Student: How does a binder grip a site that mixes greasy helical surface with charged side chains and exposed backbone? The target is a STAS/SEC14 domain-containing protein from Polyangium.

Target: MIVPPENGKPPPDGGIVTPDTHTAGEHRIEREETDLFVYRFTRGTATGAHVGELSKLEKPLWDECAPIYNLVVLGEDLSIAPGAITETAKLFRASPPRTAAYVVRRFFHRTSMEFLTRMIRAFGVNMYGKVFDNEASARAWLAERRRGRNRKSVM

Starting binder: DKKEILLEELLFAEEVFTEAEKLLDEFKDSNSEIREPLKKAFEKYKKKLKKQQKELKKAKDDDELNKILRDFEEDLEETKDRLDEYIDEREKKK

Folding the sequences together gives this model.
């Protein structure tokens, strides 16, 4: 016998309940807000399989979240496996519009990621990316982008 | 220390540009207008990165290190500008 749902409203996320964290290798994703997912790639190697596994945390919510906001923190000792960025771009091709802030501490790493985010957007993946050298600035930018969704009524 | 960090950063950049070439091939239906200029740019950047790795090992002071960094940044800026123009044009057509 299935217990009837309690009298009242569905869960806040429209009836979908997901764990708030997930891991793949040394890498981690956390859901901090309804529409905010934080990826942390600390060290070792990031692969497309890692991203695919981590993204399972957000994928069930794709029909309900638009846009999706990401904070992506890349560790200083991180390597990127062959195919990882391509697989990530393919994976997110079908996602809702995405705004991503990348935290990248080293100069060449930042410059390279600025180039890649432009390529992904230029190729029609609906992802707007920006690169920062510290997490506080990245989070401030994401918060501003989220406020900017609000209607401007009299300006 | 500084040299070791920058060498690791150059190696990381080389991996990223290798991945960028794969992106071009995977999304070839979406990038036909810019594909050949980008391929040529990537080929130049990868060759230059290998040369810069050798120059970095020989660098004797911060001035030589800074020159390597400026050269890399300048080479990329032209390509970034072309990508920004392409993105802007695509978004206007929406």
């Amino acid at each position: 016998m299935i217990v009837p749902p309690e009298n009242g409203k569905p869960p806040p996320d429209g009836g979908i309940v997901t764990p708030d964290t997930h891991t793949a290798g040394e890498h981690r994703i956390e859901r901090e807000e309804t529409d905010l997912f934080v990826y942390r790639f600390t060290r070792g190697t990031a692969t497309g399989a890692h991203v695919g596994e981590l993204s399972k945390l957000e994928k069930p919510l794709w029909d309900e979240c638009a846009p999706i906001y990401n904070l992506v923190v890349l560790g200083e000792d991180l390597s990127i496996a062959p195919g990882a960025i391509t697989e990530t771009a393919k994976l997110f091709r079908a996602s809702p519009p995405r705004t991503a802030a990348y935290v990248v501490r080293r100069f060449f790493h930042r410059t390279s990621m600025e180039f890649l985010t432009r390529m992904i957007r230029a190729f029609g993946v609906n992802m707007y990316g920006k690169v920062f050298d510290n997490e506080a600035s990245a989070r401030a930018w994401l918060a501003e982008r989220r406020r900017g969704r609000n209607r401007k009524s009299v300006m | 220390d500084k040299k070791e960090i920058l060498l690791e950063e150059l190696l990381f950049a080389e991996e990223v540009f290798t991945e960028a070439e794969k992106l071009l091939d995977e999304f070839k239906d979406s990038n036909s207008e810019i594909r050949e200029p980008l391929k040529k740019a990537f080929e130049k950047y990868k060759k230059k990165l290998k040369k810069q790795q050798k120059e970095l090992k020989k660098a004797k002071d911060d001035d030589e290190l800074n020159k390597i960094l400026r050269d890399f940044e300048e080479d990329l800026e032209e390509t970034k500008d072309r990508l920004d123009e392409y993105i802007d044009e695509r978004e206007k057509k929406k």

Tutor: It must cover nonpolar surface while giving buried polar groups partners. This three-helix minibinder is the first template, meaning the best design so far, which each new design edits and is compared with. All structures and binding effects here come from prediction, not laboratory measurement.

Student: Is K80P likely to strengthen binding?

Tutor: No, it probably weakens it. In binder helix 3, Lys80 pairs with target Glu114 and lies against Phe115 and Arg118. Proline keeps only Arg118 and may distort the helix.

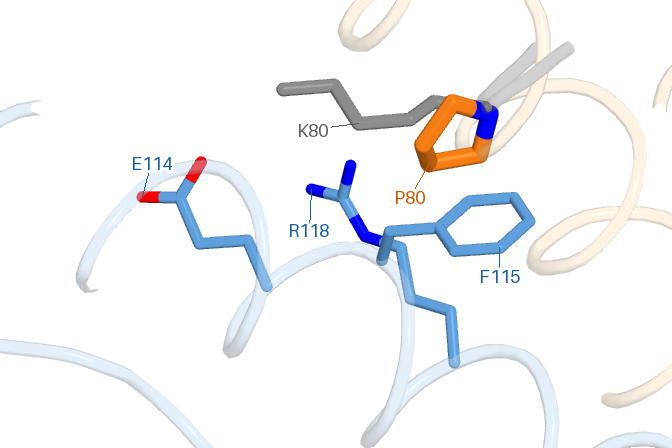
K80P beside target Glu114, Phe115 and Arg118, with the old side chain gray, the new orange and target residues blue. Only one of the repeated predictions is pictured each time, with dashes for its possible hydrogen bonds; only those that persist from model to model count as bonds in the text.

Student: Is the predicted effect of L69I with E73A positive, negative or null?

Tutor: Null. Both sit in helix 3. Isoleucine keeps leucine's contact with target Phe108 and adds Phe107, while alanine touches Phe107 as glutamate does.

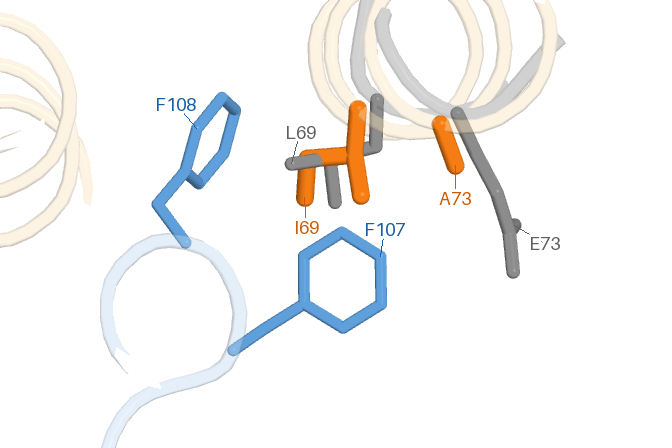
L69I and E73A beside target Phe107 and Phe108.

Student: Which label fits L38K: beneficial, detrimental or neutral?

Tutor: Detrimental, by prediction. Leu38, in binder helix 2, rests on target Phe123. Lysine finds no stable contact, plausibly because its charge suits that nonpolar spot poorly.

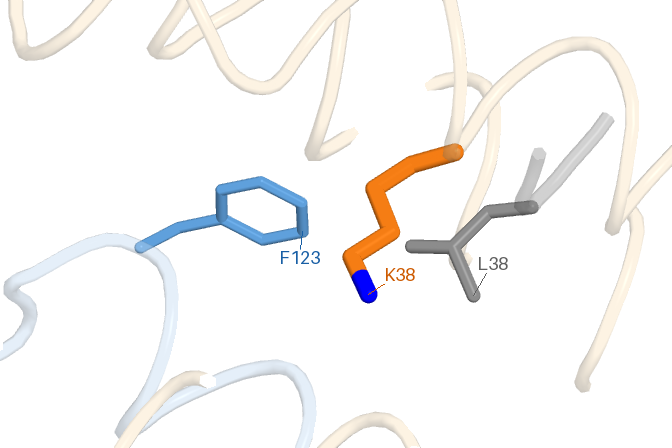
L38K near target Phe123.

Student: Would K80M be worth keeping?

Tutor: Yes, predicted binding improves, so it enters the template. Methionine gives up the salt bridge to target Glu114 but still covers Phe115 and Arg118. It probably helps by preserving lysine's reach without putting a positive charge beside that arginine.

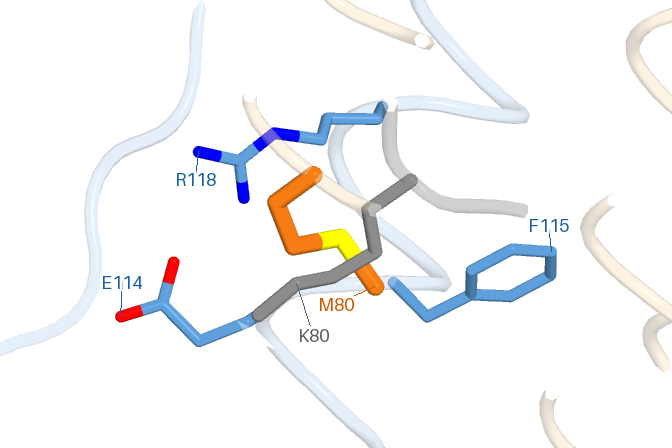
K80M beside target Glu114, Phe115 and Arg118.

Student: Does S30W with D84W weaken or strengthen the modelled association?

Tutor: It weakens it greatly. In helix 1, Trp30 trades serine's hydrogen bond to target Arg93 for one to the Ala122 backbone. In helix 3, Trp84 still touches target Arg118 but loses aspartate's salt bridge. Either edit could be responsible.

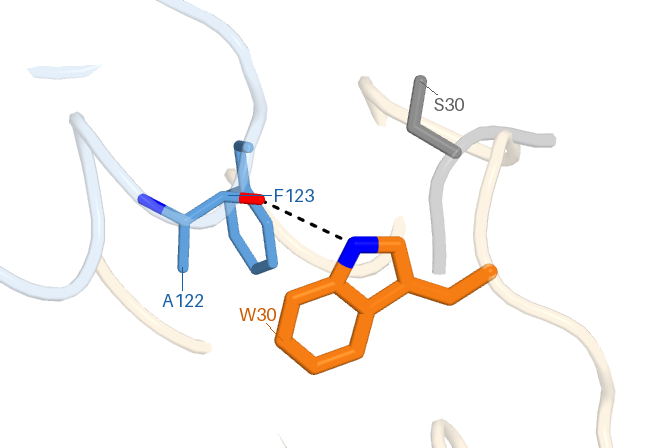
S30W near target Ala122 and Phe123, with the old binder overlaid on the new pose.

Student: What does L83E do to the complex's predicted strength?

Tutor: Nothing notable. Leu83, in binder helix 3, lies against target Phe115 and Arg118, and glutamate holds neither. The contacts don't explain why that is tolerated.

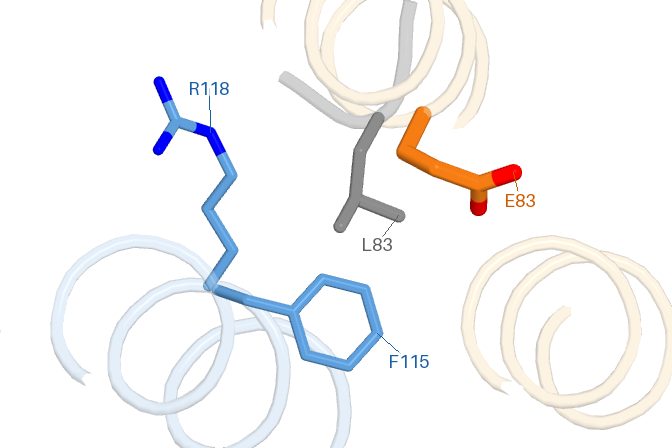
L83E near target Phe115 and Arg118.

Student: Is E15R with F72M likely to strengthen binding?

Tutor: No, it is probably neutral. In helix 1, Arg15 retains glutamate's hydrogen bond to the target's Ile80 backbone. In helix 3, Met72 keeps target Phe108 but lets go of Phe107 and Thr111. Staying nonpolar may be enough there.

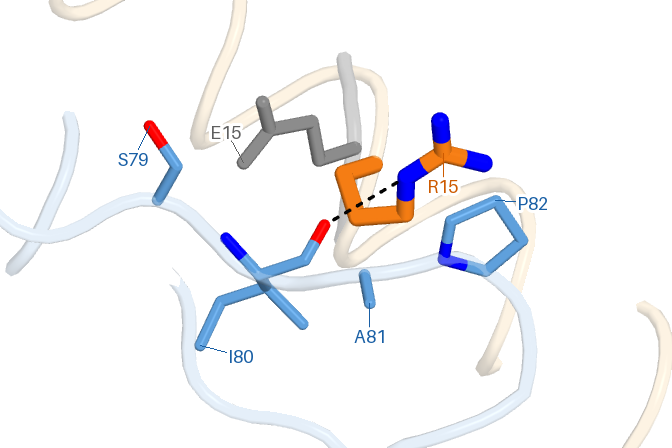
E15R beside target Ser79, Ile80, Ala81 and Pro82.

Student: Is the expected effect of E73D positive, negative or null?

Tutor: Null. The shorter acid only grazes target Phe107, so glutamate's contact there seems dispensable.

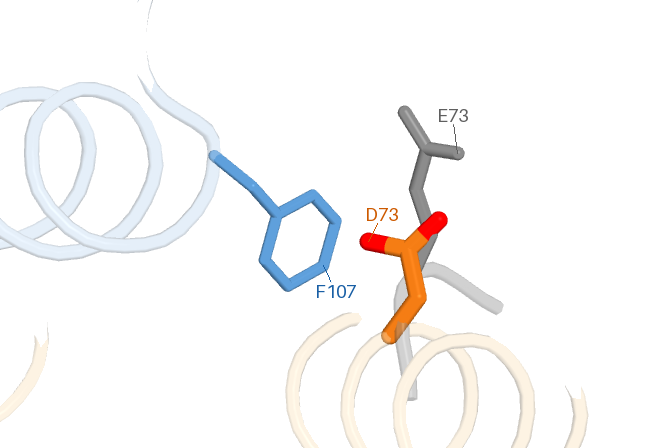
E73D near target Phe107.

Student: How would you label E9T with R90M?

Tutor: Strongly detrimental, in the prediction. Glu9, in binder helix 1, hydrogen-bonds to the backbone of target Phe107 and Phe108; threonine merely touches Phe108. In helix 3, Met90 loses arginine's hydrogen bond to the target's Ala122 backbone. This pair alone cannot apportion the damage.

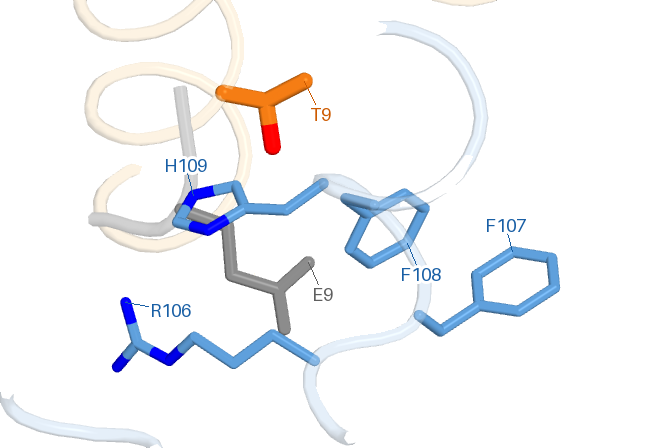
E9T beside target Arg106, Phe107, Phe108 and His109.

Student: Would E19D with M80A be worth adopting?

Tutor: No, predicted binding falls sharply. Glu19, in binder helix 1, hydrogen-bonds to the target backbone from Gly83 through Thr86. Aspartate, a carbon shorter, loses the bonds to Ala84 and Ile85. Binder Ala80 also falls short of target Phe115, so both shortenings may contribute.

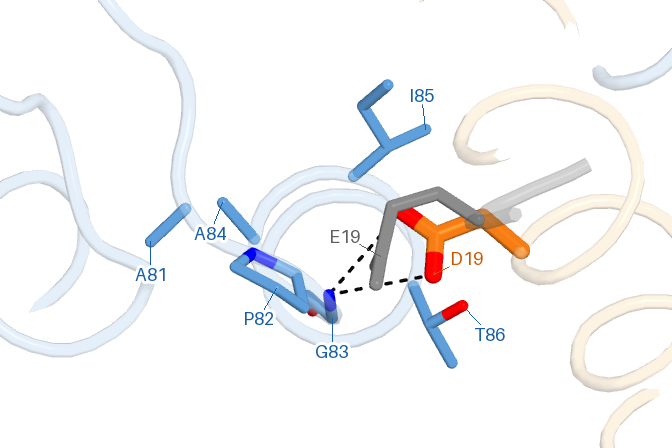
E19D beside target residues Ala81 through Thr86.

Student: Does E9T alone weaken or strengthen the modelled association?

Tutor: It weakens it greatly, even without R90M. The backbone bonds vanish again, and binder Leu6 and Leu10 leave target Phe108. Glutamate's long, charged side chain probably anchors this end of helix 1 to the start of a target helix.

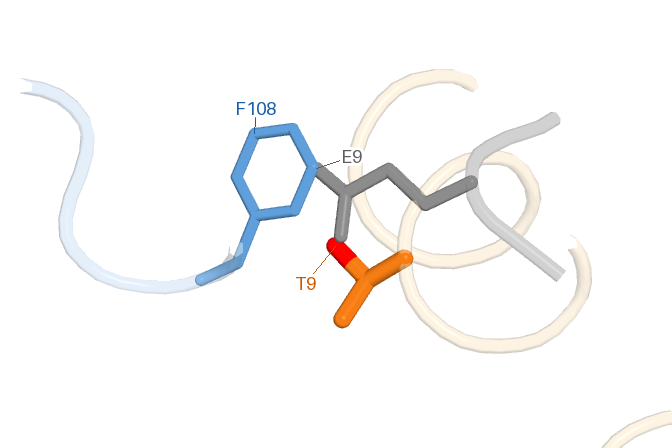
E9T near target Phe108, with the old binder overlaid on the new pose.

Student: What does I5E with F27Y do to predicted strength?

Tutor: It strengthens the complex, and both helix 1 edits join the template. Glu5 drops isoleucine's contact with target Arg106. Tyr27 keeps target Phe123 and trades phenylalanine's wider packing for a hydrogen bond to Arg93. A hydroxyl plausibly suits that polar edge, but neither edit can be credited alone.

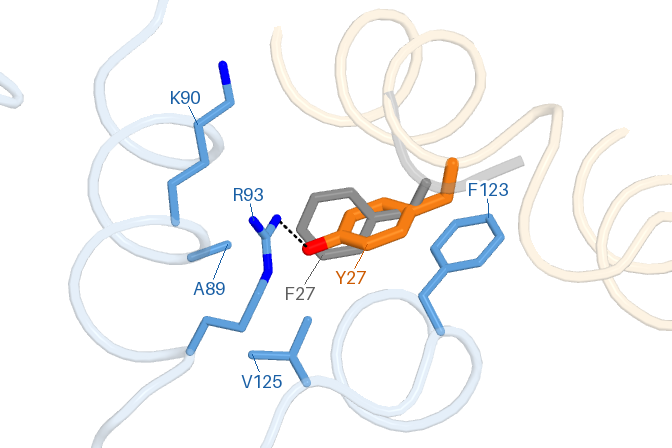
F27Y beside target Ala89, Lys90, Arg93, Phe123 and Val125.

Student: Is A20S with S30I likely to strengthen binding?

Tutor: No, it probably weakens it greatly. In helix 1, Ser20 touches target Met119 as alanine does, and Ile30 adds a contact with target Phe123. However, the binder shifts and its Glu9 loses the backbone bonds to target Phe107 and Phe108.

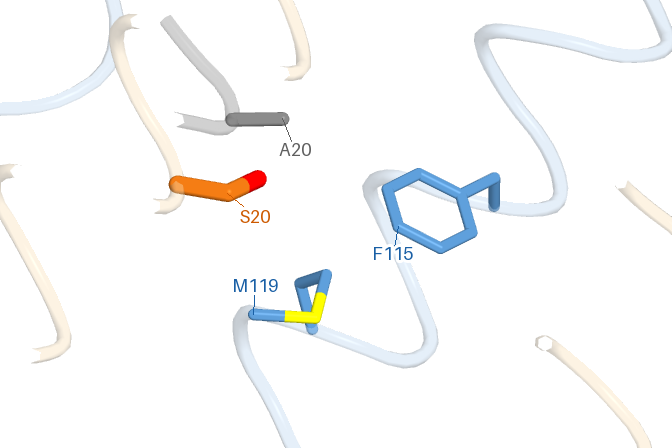
A20S near target Phe115 and Met119.

Student: Is the predicted effect of A20S with L69F positive, negative or null?

Tutor: Strongly negative. Binder Ser20 still meets target Met119, while Phe69 keeps target Phe108 but loses Phe107. Both serine designs fare badly, suggesting that a hydroxyl is costly against this greasy surface, though A20S never appears alone.

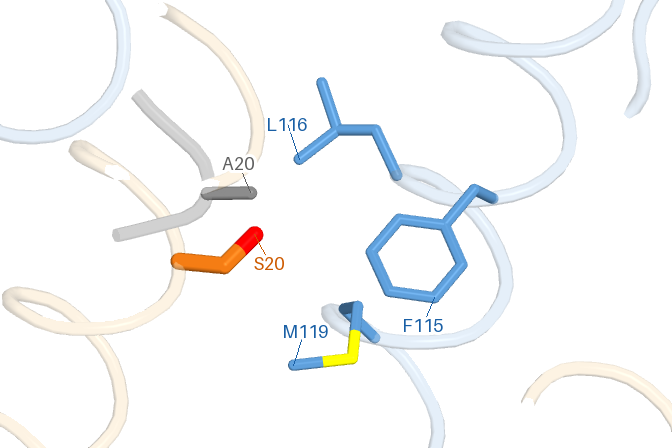
A20S near target Phe115, Leu116 and Met119.

Student: Which label fits V16G?

Tutor: Strongly detrimental, as modelled. Val16, in binder helix 1, fits against target Ser112 and Leu116, whereas glycine scarcely reaches Leu116. It likely leaves a gap and loosens the helix.

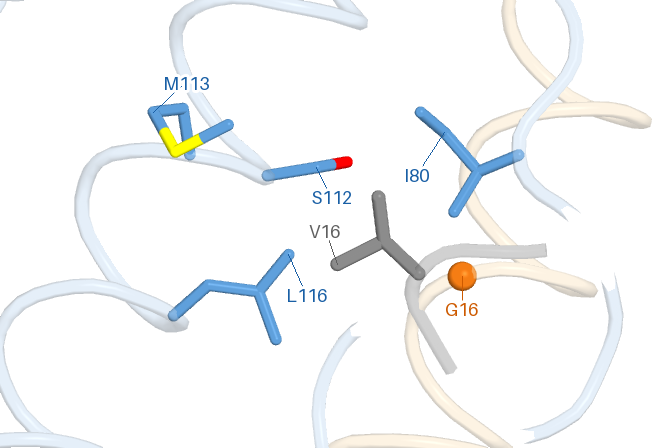
V16G near target Ile80, Ser112, Met113 and Leu116.

Student: Would L23Y with I87E be worth keeping?

Tutor: No, predicted binding declines steeply, and the binder shifts. In helix 1, Tyr23 meets target Ile120 in place of leucine's partner, Thr86. In helix 3, Glu87 gains a salt bridge to target Arg121 but forfeits isoleucine's packing on Arg118, Arg121 and Ala122. Added bulk or lost nonpolar cover could explain it.

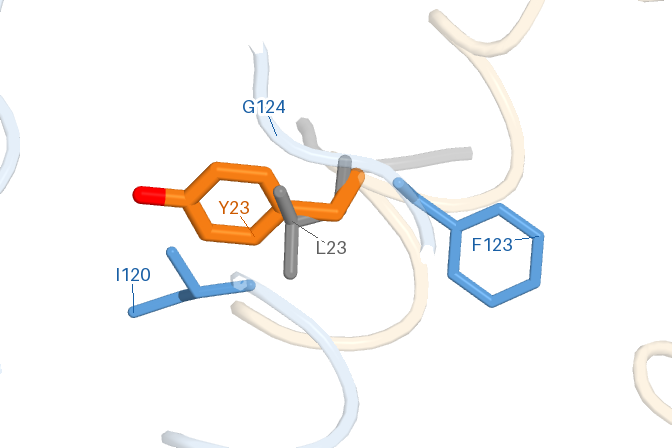
L23Y near target Ile120, Phe123 and Gly124, with the old binder overlaid on the new pose.

Student: Does Y27F with A41I weaken or strengthen the modelled association?

Tutor: It weakens it. Binder Phe27 regains wider packing but loses the hydrogen bond to target Arg93. In helix 2, Ile41 loses alanine's contact with target Phe115. This fits a useful tyrosine hydroxyl without proving it.

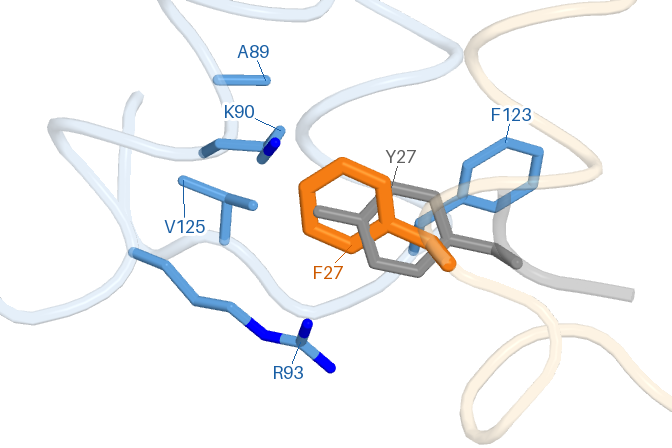
Y27F beside target Ala89, Lys90, Arg93, Phe123 and Val125.

Student: What does F72H do to predicted strength?

Tutor: It weakens the complex greatly. Binder Phe72 nestles against target Phe107, Phe108 and Thr111; histidine only brushes Ser112, and the binder shifts. Since methionine is tolerated alongside E15R, nonpolar character seems to matter more than a ring.

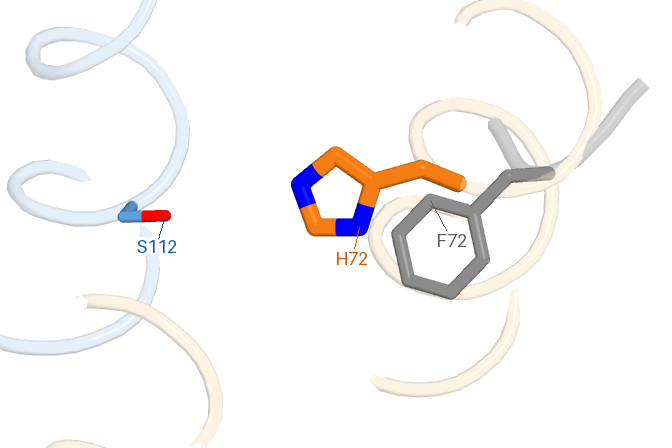
F72H near target Ser112, with the old binder overlaid on the new pose.

Student: Which design is best overall?

Tutor: The one carrying I5E, F27Y and K80M. It is predicted to bind far better than the start, with a confidently modelled interface.

Its sequence: DKKEELLEELLFAEEVFTEAEKLLDEYKDSNSEIREPLKKAFEKYKKKLKKQQKELKKAKDDDELNKILRDFEEDLEETMDRLDEYIDEREKKK

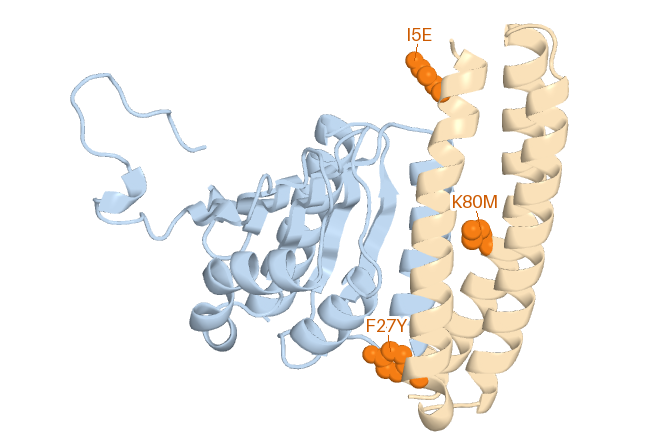
The final complex, with the target pale blue, the binder pale orange and side chains that differ from the start as orange spheres.

Student: So what does this target want from a binder?

Tutor: The predictions favor a nonpolar center with polar anchors at its edges. Binder Glu9 holds the target backbone at Phe107 and Phe108, and binder Glu19 probably does likewise along Gly83 to Thr86. Binder Val16 covers target Leu116, position 38 suits leucine against target Phe123, and position 72 wants a large nonpolar group by target Phe108. Position 80 prefers a long, uncharged side chain across target Phe115 and Arg118. Less certainly, the predictions favor binder Ala20 against target Met119, and Tyr27, together with Glu5, for a hydrogen bond to target Arg93.

Binder positions 15, 73 and 83 appear forgiving. Avoid shortening the glutamate anchors, putting glycine or proline in the contacting helices, or adding polar groups at 38, 72 and probably 20.